The target was the HotDog ACOT-type domain of mouse mitochondrial acyl-coenzyme A thioesterase 10.

Target sequence: EDTKLKSLDICHPQERNVFNRIFGGFLMRKAYELAWATACSFGGSRPYVVTVDDIMFQKPVEVGSLLFLSSQVCFTQGNYIQVRVHSEVFSLDSREHMTTNVFHFTFMSEKEV

Starting minibinder sequence: LRRRFRIELRGDSPEERLRDLDFLIDYVDFWSYIAAGGASDSYYRRVRDERQRAIDRLRRNGVNLDALQRELDRIEAARQ

Modelled complex:
Amino acid sequence: EDTKLKSLDICHPQERNVFNRIFGGFLMRKAYELAWATACSFGGSRPYVVTVDDIMFQKPVEVGSLLFLSSQVCFTQGNYIQVRVHSEVFSLDSREHMTTNVFHFTFMSEKEV
Amino acid sequence: LRRRFRIELRGDSPEERLRDLDFLIDYVDFWSYIAAGGASDSYYRRVRDERQRAIDRLRRNGVNLDALQRELDRIEAARQ
Repeated sequence: EDTKLKSLDICHPQERNVFNRIFGGFLMRKAYELAWATACSFGGSRPYVVTVDDIMFQKPVEVGSLLFLSSQVCFTQGNYIQVRVHSEVFSLDSREHMTTNVFHFTFMSEKEV
Repeated sequence: LRRRFRIELRGDSPEERLRDLDFLIDYVDFWSYIAAGGASDSYYRRVRDERQRAIDRLRRNGVNLDALQRELDRIEAARQ
């Protein structure tokens, strides 16, 4: 019952938002997408977001950075599925992890899990 | 200083909650850009009201944005 998904993304120039920068919004959208897939796989039905946790302001992410995400179900009750997404941003120029964030998304599944 | 915020979405339908999440993400990106110090005054004035109207929709749906708004007020004050 431990469903875990992982992804690796490259922060491309086209990922810059309307402000011509890659900010935490890009990271949060990627985390949401992976969390949704994790909740969908776990529950066997379509999940719907209810709560977003650990929103924070971050400095810009460099184009060319690597984004590593790991997503897993961490709590369930009734139709609710909570998914934790651990994120790391690795700068190729500095060869260091730039940021570590943990996101929590709570979904409501169509079917009881 | 990094600040973390929790937001419970309150839209009447699953689809409305997802759209409100998109608005919230864009709003956080706007203020992240402002806080980074890169925005011109003309850009800030031009887009601020549009972004605020979008987030006000979440408030009308009952989303609690008090802690977030206090941080945004601090960022805005520091800009002036």

All structures and binding effects here were computed, not measured, and may be mistaken.

## Candidate 1: R6E + L68W

When introduced into the starting binder, R6E + L68W was predicted to impair binding. Binder loop residue R6 had lain against target T51 and formed a salt bridge with D53, while L68 in helix 3 had touched target F57. No reliable pose emerged afterward. Glutamate may have repelled D53, or tryptophan may have crowded F57, but the two effects could not be separated. The starting design remained the current lead.

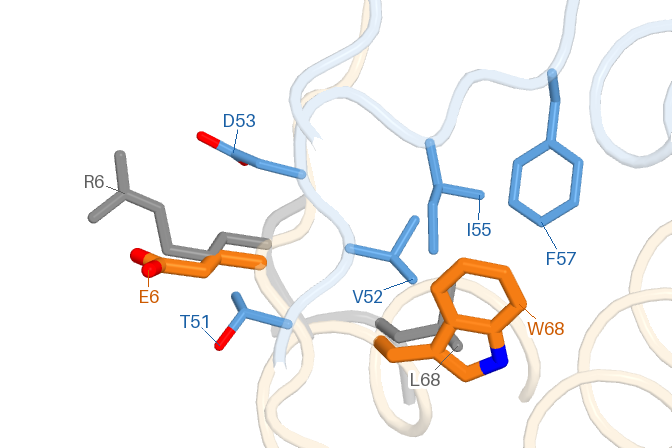
R6E + L68W with target T51, V52, D53, I55 and F57, showing old side chains in gray, new ones in orange and target residues in blue. Dashes in these pictures mark polar contacts in a single prediction; a bond that most other predictions lack is treated as absent in the text.

## Candidate 2: R3P + R17G

With R3P + R17G, predicted binding went up. Binder loop position 3 only grazed the target before and after, and glycine in helix 1 gave up R17's hydrogen bond to the backbone of target V49. Nearby, binder P14 and E15 both reached target R46, E15 through a salt bridge. Proline may have stiffened the loop, or losing the long arginine may have let the helix settle. Both changes were carried forward.

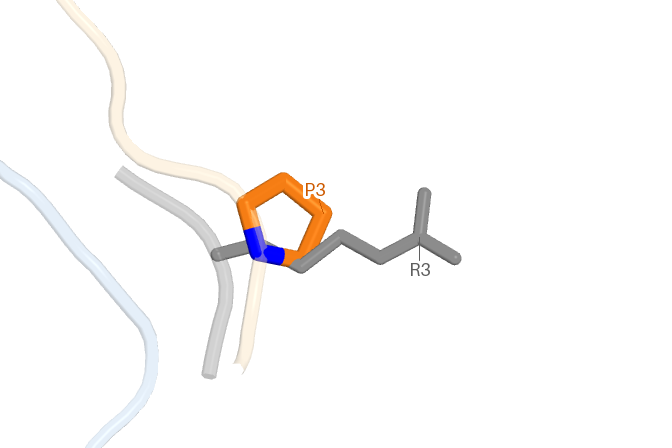
R3P, with no target residue near enough to draw.

## Candidate 3: L24A

L24A was expected to weaken binding greatly. In helix 1, binder L24 had rested against target I55, and with alanine the binder could not be placed with confidence. A methyl group probably left a gap beside this hydrophobic target residue, and may also have loosened the binder's own core. The current lead kept L24.

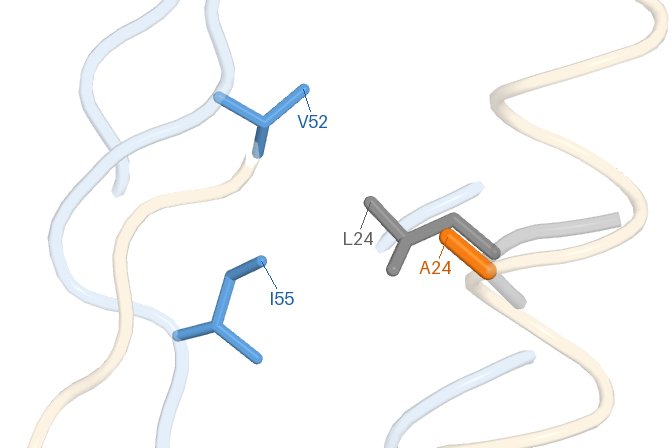
L24A with target V52 and I55.

## Candidate 4: P14F

The prediction for P14F read as probably a worse binder. Proline near the start of helix 1 had touched target R46, whereas phenylalanine lay against target Y32 and V49 in a shifted pose. The salt bridge from binder E15 to R46 disappeared, suggesting that the ring found its new partners at the expense of a better arrangement. The change was dropped.

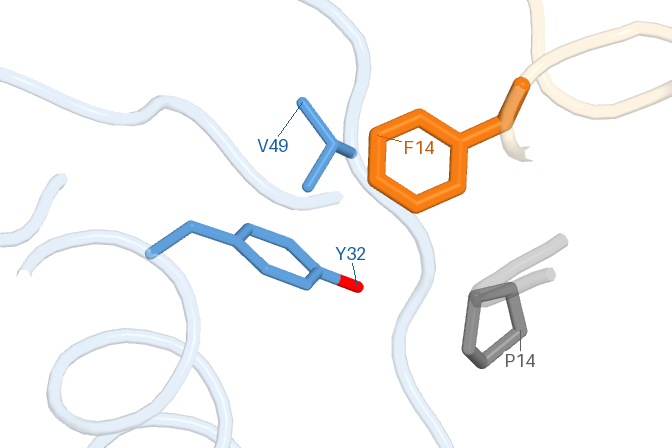
P14F with target Y32 and V49, the old binder overlaid on the new pose.

## Candidate 5: L24W + D29T

What L24W + D29T did to modelled binding was weaken it sharply. Both positions lay in helix 1, where L24 had touched target I55, and D29 had met target F23 while hydrogen bonding to N17 and the backbone of G25. No dependable pose remained. Tryptophan may have been too bulky, and threonine may have failed to reproduce aspartate's polar contacts. Neither change was kept.

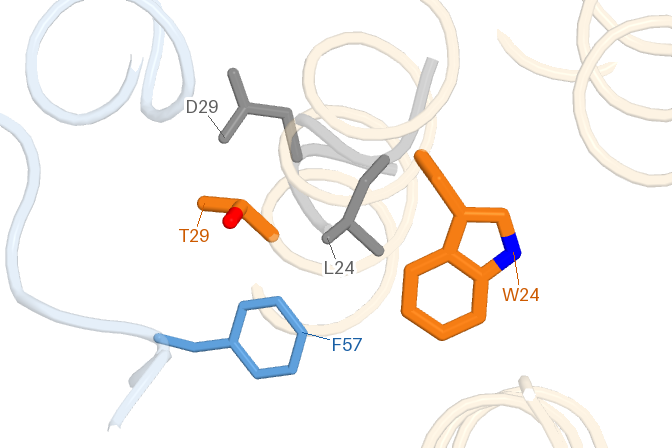
L24W + D29T with target F57, the old binder overlaid on the new pose.

## Candidate 6: E8P + G17R

Introduced into the current lead, E8P + G17R severely impaired predicted binding. Binder E8 had only brushed target V50 and T51, and G17 had brushed V49, yet the pose became uncertain. Position 8 sat in the binder's strand between I7 and L9, which paired by backbone hydrogen bonds with target V52 and V50. Proline plausibly distorted that strand, although the restored arginine could have contributed. Both were discarded.

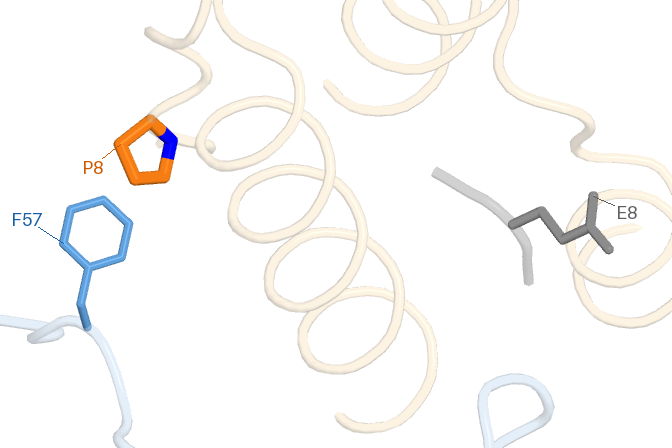
E8P with target F57, the old binder overlaid on the new pose.

## Candidate 7: W31L + Y33L

With W31L + Y33L, computed binding went up slightly. In helix 1, L31 kept tryptophan's contact with target F57, while L33 kept target F23 but lost F19. Elsewhere, binder D29 picked up F19, and binder E8 and L9 gained contacts with target T51 and V49. Smaller hydrophobic side chains may have eased the fit, though neither could be credited alone. This became the current lead.

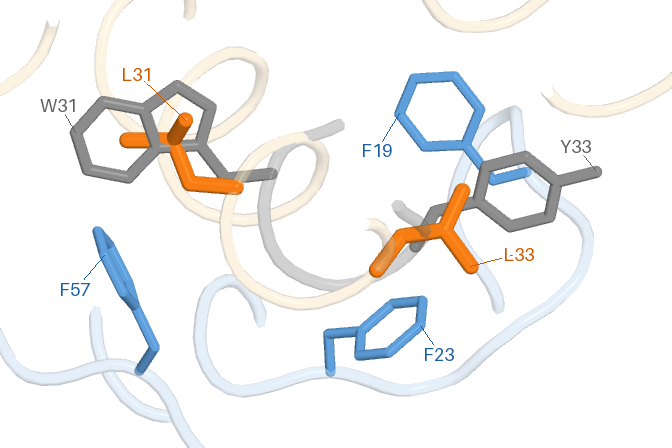
W31L + Y33L with target F19, F23 and F57.

## Candidate 8: F5W + F30V

F5W + F30V was expected to weaken binding substantially. Binder loop residue F5 had made backbone hydrogen bonds with target D54 and I55, its ring lying against I55 and F57. F30 in helix 1 had covered target F19. The candidate had no trustworthy pose, perhaps because tryptophan overfilled one site or valine fell short of the other. Both phenylalanines stayed.

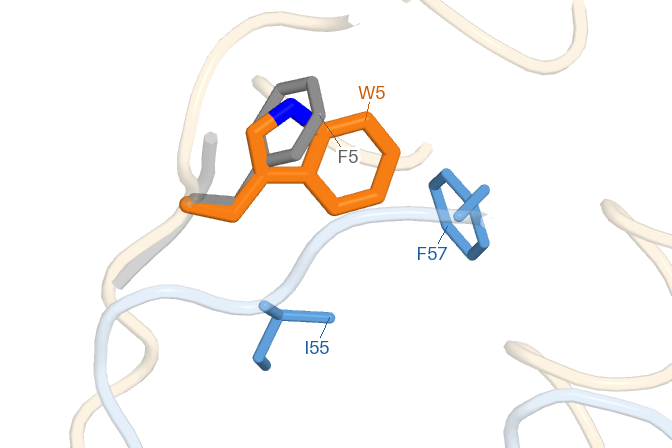
F5W with target I55 and F57.

## Candidate 9: G11I + Y43F

G11I + Y43F came out of the modelling as probably a neutral change. Binder loop residue G11 had skimmed target Y48, and isoleucine found no lasting partner. In helix 2, Y43 had touched target F19 and hydrogen bonded to its backbone, while phenylalanine, lacking the hydroxyl, met target V18 instead. The pose shifted, and new contacts with target V50 may have offset those lost at R46. The current lead stood.

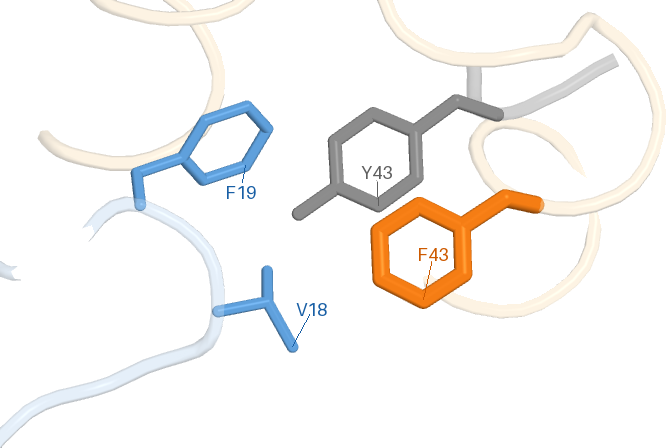
Y43F with target V18 and F19, the old binder overlaid on the new pose.

## Candidate 10: Y43V + L68V

What Y43V + L68V did to predicted binding was leave it about as it was. Binder V43 lost tyrosine's hold on target F19, while V68 still reached target F57. As the pose moved, binder E15 gained a hydrogen bond to target Y32 and binder L18 met target M28. The contacts of Y43 thus seemed replaceable. Neither change was adopted.

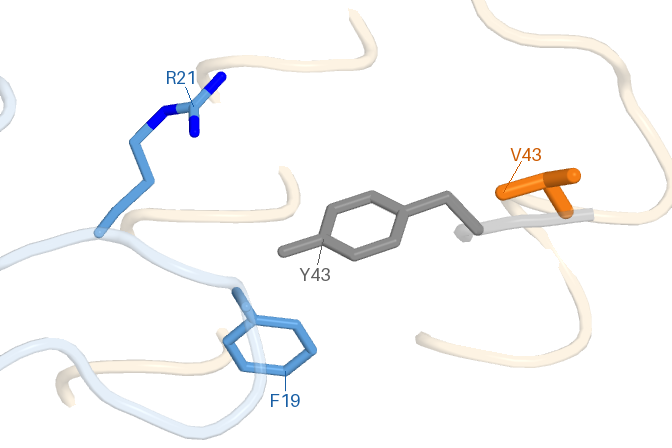
Y43V with target F19 and R21.

## Candidate 11: E8G

When introduced alone, E8G impaired computed binding. In the current lead, this strand glutamate had leaned on target T51 and hydrogen bonded to it, but glycine hardly reached T51 or V50. The binder shifted and lost its contacts with target R46. Both the missing side chain and glycine's flexibility could have loosened the strand, so E8 was retained.

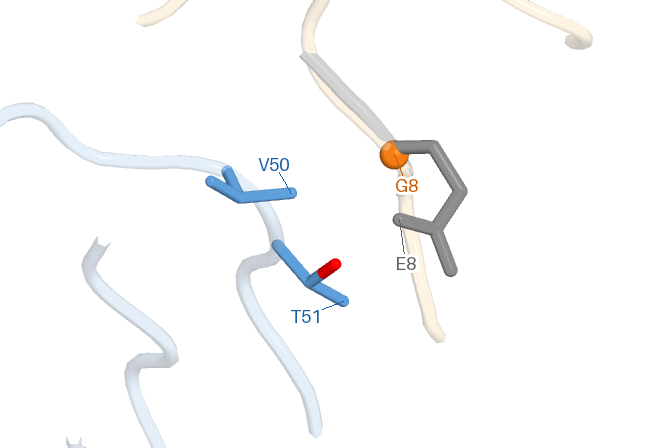
E8G with target V50 and T51.

## Candidate 12: L33F + A36S

With L33F + A36S, modelled binding went up. In helix 1, F33 reached both target F19 and F23, where leucine had reached only F23. S36 grazed F23, whereas alanine had made no consistent contact, and binder I75 regained a contact with target F57. A ring spanning two target rings was an appealing explanation, but it was not isolated, and candidate 7 had edged ahead despite losing a ring here. Both changes entered the current lead.

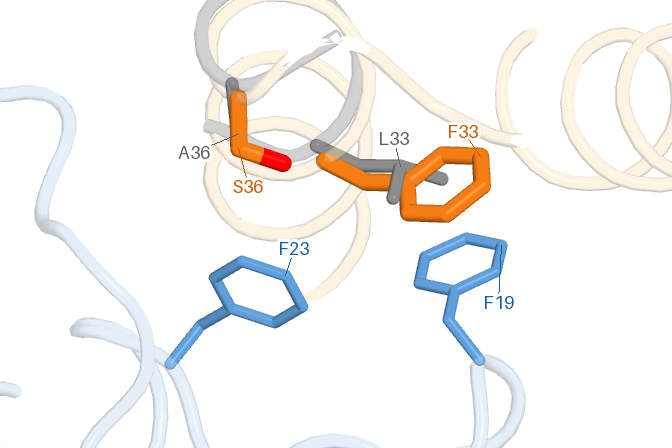
L33F + A36S with target F19 and F23.

## Candidate 13: L18R

L18R was expected to improve binding. Leucine in helix 1 had rested on target Y32, and arginine preserved that contact while adding a salt bridge to target E33. Its long hydrocarbon stem and charged tip apparently suited this pairing of ring and acid, despite the like charge of target R29 nearby. Binder D26 also gained a salt bridge to R29, while binder R6 lost its bridge to target D53. The change was carried forward.

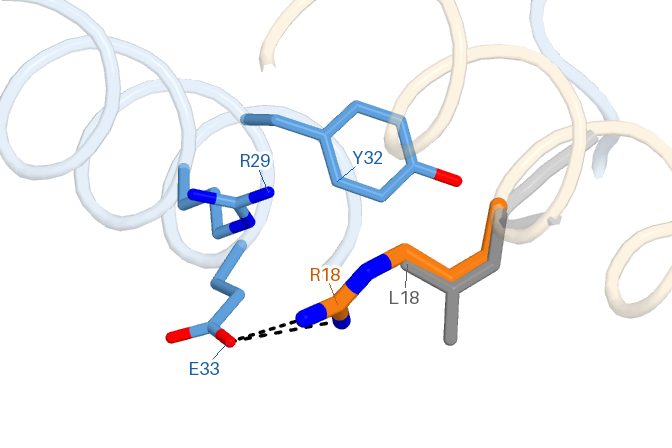
L18R with target R29, Y32 and E33.

## Candidate 14: L31R

The prediction for L31R pointed to what was probably a much worse binder. Arginine in helix 1 still touched target F57, as leucine had, so that contact alone did not explain the result. However, binder R2, R4 and F5 lost interactions with target F57, D54 and I55 respectively, even as other contacts formed. A charge with no acidic partner may have unsettled this hydrophobic region. L31 stayed.

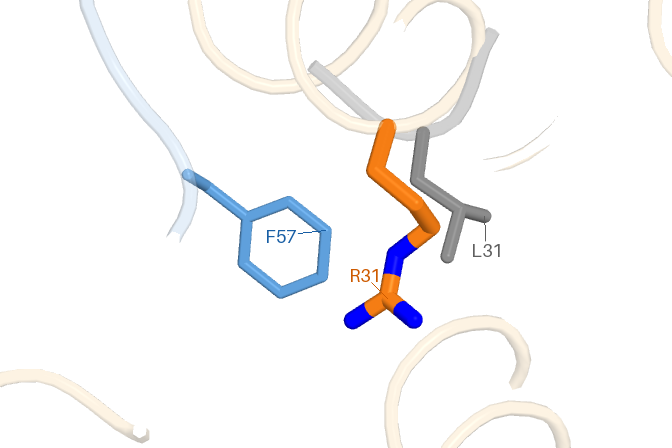
L31R with target F57.

## Candidate 15: D12K

D12K left predicted binding essentially as it was. In the loop after the binder's strand, aspartate had scarcely reached target Y48, whereas lysine lay against it. Binder D29 also regained its hydrogen bond to target N17. These additions brought no clear benefit, perhaps because holding a flexible lysine still has its own cost. The current lead kept D12.

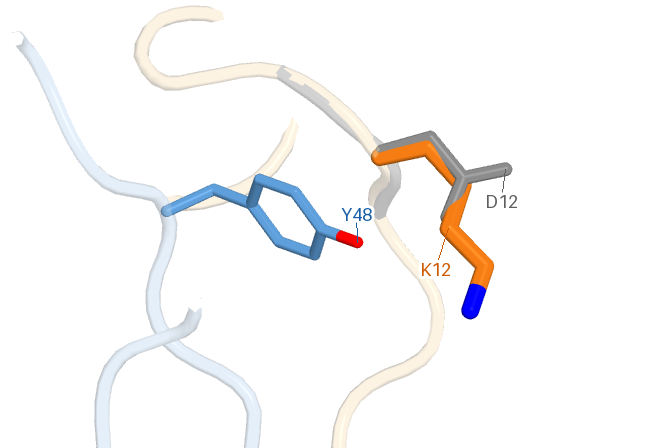
D12K with target Y48.

## Candidate 16: P3R + L21V

Introduced together, P3R + L21V impaired modelled binding. Binder position 3 stayed at the fringe of the interface. In helix 1, L21 had pressed against target Y32, but valine merely brushed target I55, and the shifted binder lost its contacts with target R46. Valine's shorter reach was a plausible cause, though the loss of proline could also have mattered. Both changes were set aside.

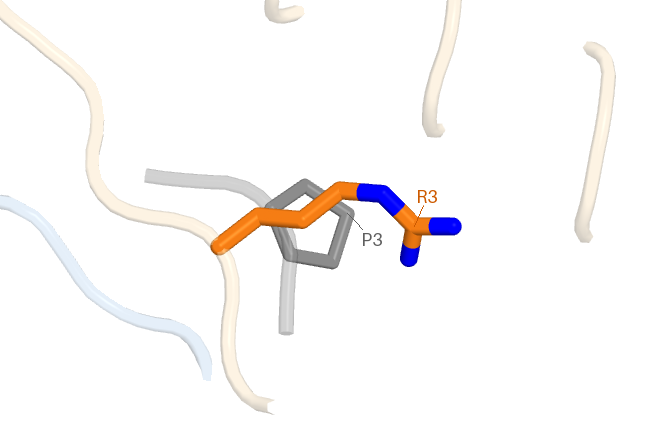
P3R, with no target residue within drawing range.

## Candidate 17: D12N

With D12N, predicted binding stayed about the same. Like lysine, asparagine turned a glancing approach to target Y48 into a real contact, and binder R2 and P3 gained contacts with target K59 and F57. Acidic, basic and neutral side chains had now fared alike, suggesting that charge mattered little at this loop position. The change was not kept.

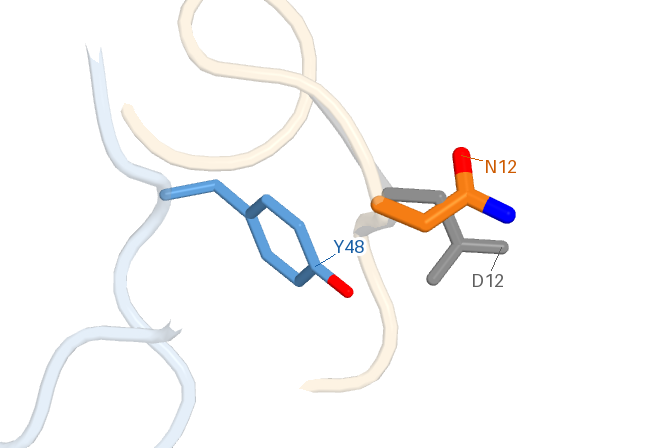
D12N with target Y48.

## Candidate 18: I7Y

I7Y was expected to weaken binding drastically. Binder I7 had paired its backbone with target V52 and set its side chain against target I55. With tyrosine, no convincing pose was found. The large ring and its hydroxyl probably could not fit there without disrupting the strand pairing. The current lead kept I7.

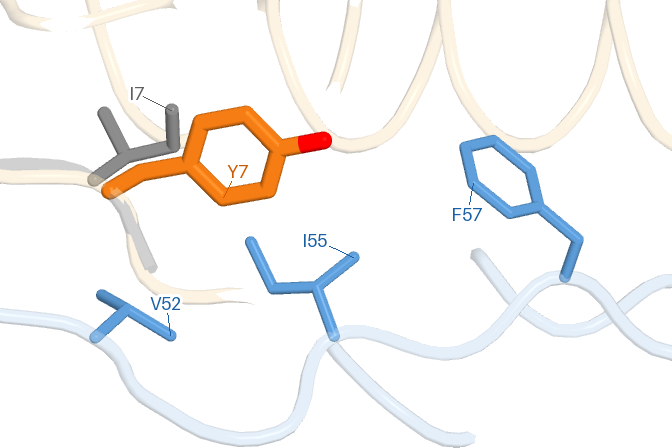
I7Y with target V52, I55 and F57.

## Candidate 19: I7V + F33Y

I7V + F33Y was, by prediction, probably a neutral change. Binder V7 preserved both the backbone bond to target V52 and the contact with I55, and Y33 spanned target F19 and F23 as phenylalanine had. Valine, branched like isoleucine, seemed to suit the strand, and the added hydroxyl at position 33 appeared tolerated. The current lead was unchanged.

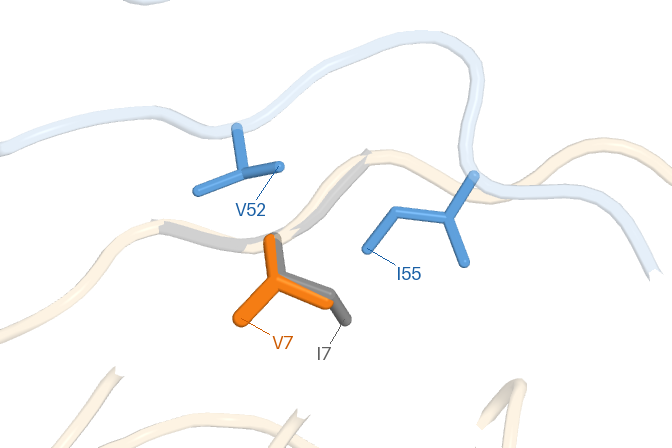
I7V with target V52 and I55.

## The final design

The best design was candidate 13, which differed from the start by R3P + R17G + L18R + W31L + Y33F + A36S. It was predicted to bind far better than the starting binder, with moderate confidence in the modelled interface.

Final sequence: LRPRFRIELRGDSPEEGRRDLDFLIDYVDFLSFIASGGASDSYYRRVRDERQRAIDRLRRNGVNLDALQRELDRIEAARQ

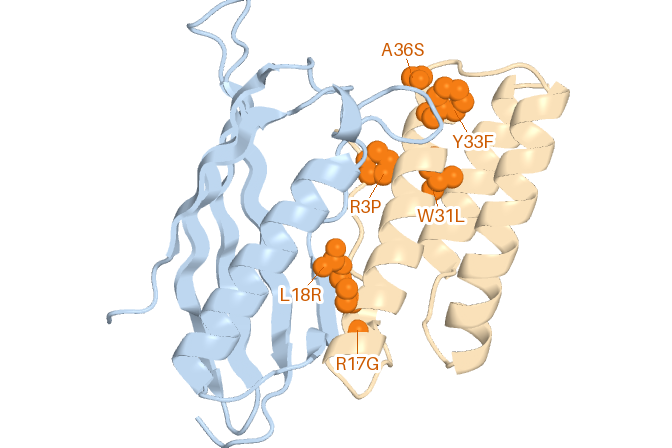
The whole final complex, with the target in pale blue, the binder in pale orange and side chains that differ from the start as orange spheres.

## What this target wanted from a binder

The predictions favored a binder that paired its backbone with target I55, V52 and V50 through positions 5, 7 and 9. Binder position 7 suited isoleucine or valine but not tyrosine. Glutamate did better than glycine at position 8, and proline there belonged to a pair that fared very poorly.

Around target I55 and F57, the predictions favored hydrophobic side chains, with binder F5, L24 and L31 in the best design. Alanine at 24 and arginine at 31 were each very costly, and tryptophan at 5, 24 or 68 appeared only in losing pairs. Target F19 and F23 were covered by either phenylalanine or tyrosine at binder position 33, with binder F30 also resting on F19.

Along the target helix bearing R29, Y32 and E33, the predictions favored packing combined with complementary charge: binder L21 against Y32, binder R18 reaching across Y32 to E33, and binder D22 and D26 facing R29. Proline did better than phenylalanine at binder position 14, while positions 12 and 43 tolerated the replacements tried. The things to avoid, as far as the predictions showed, were disturbing the strand, leaving gaps or adding bulk beside target I55, and setting an unpartnered charge against target F57 at binder position 31.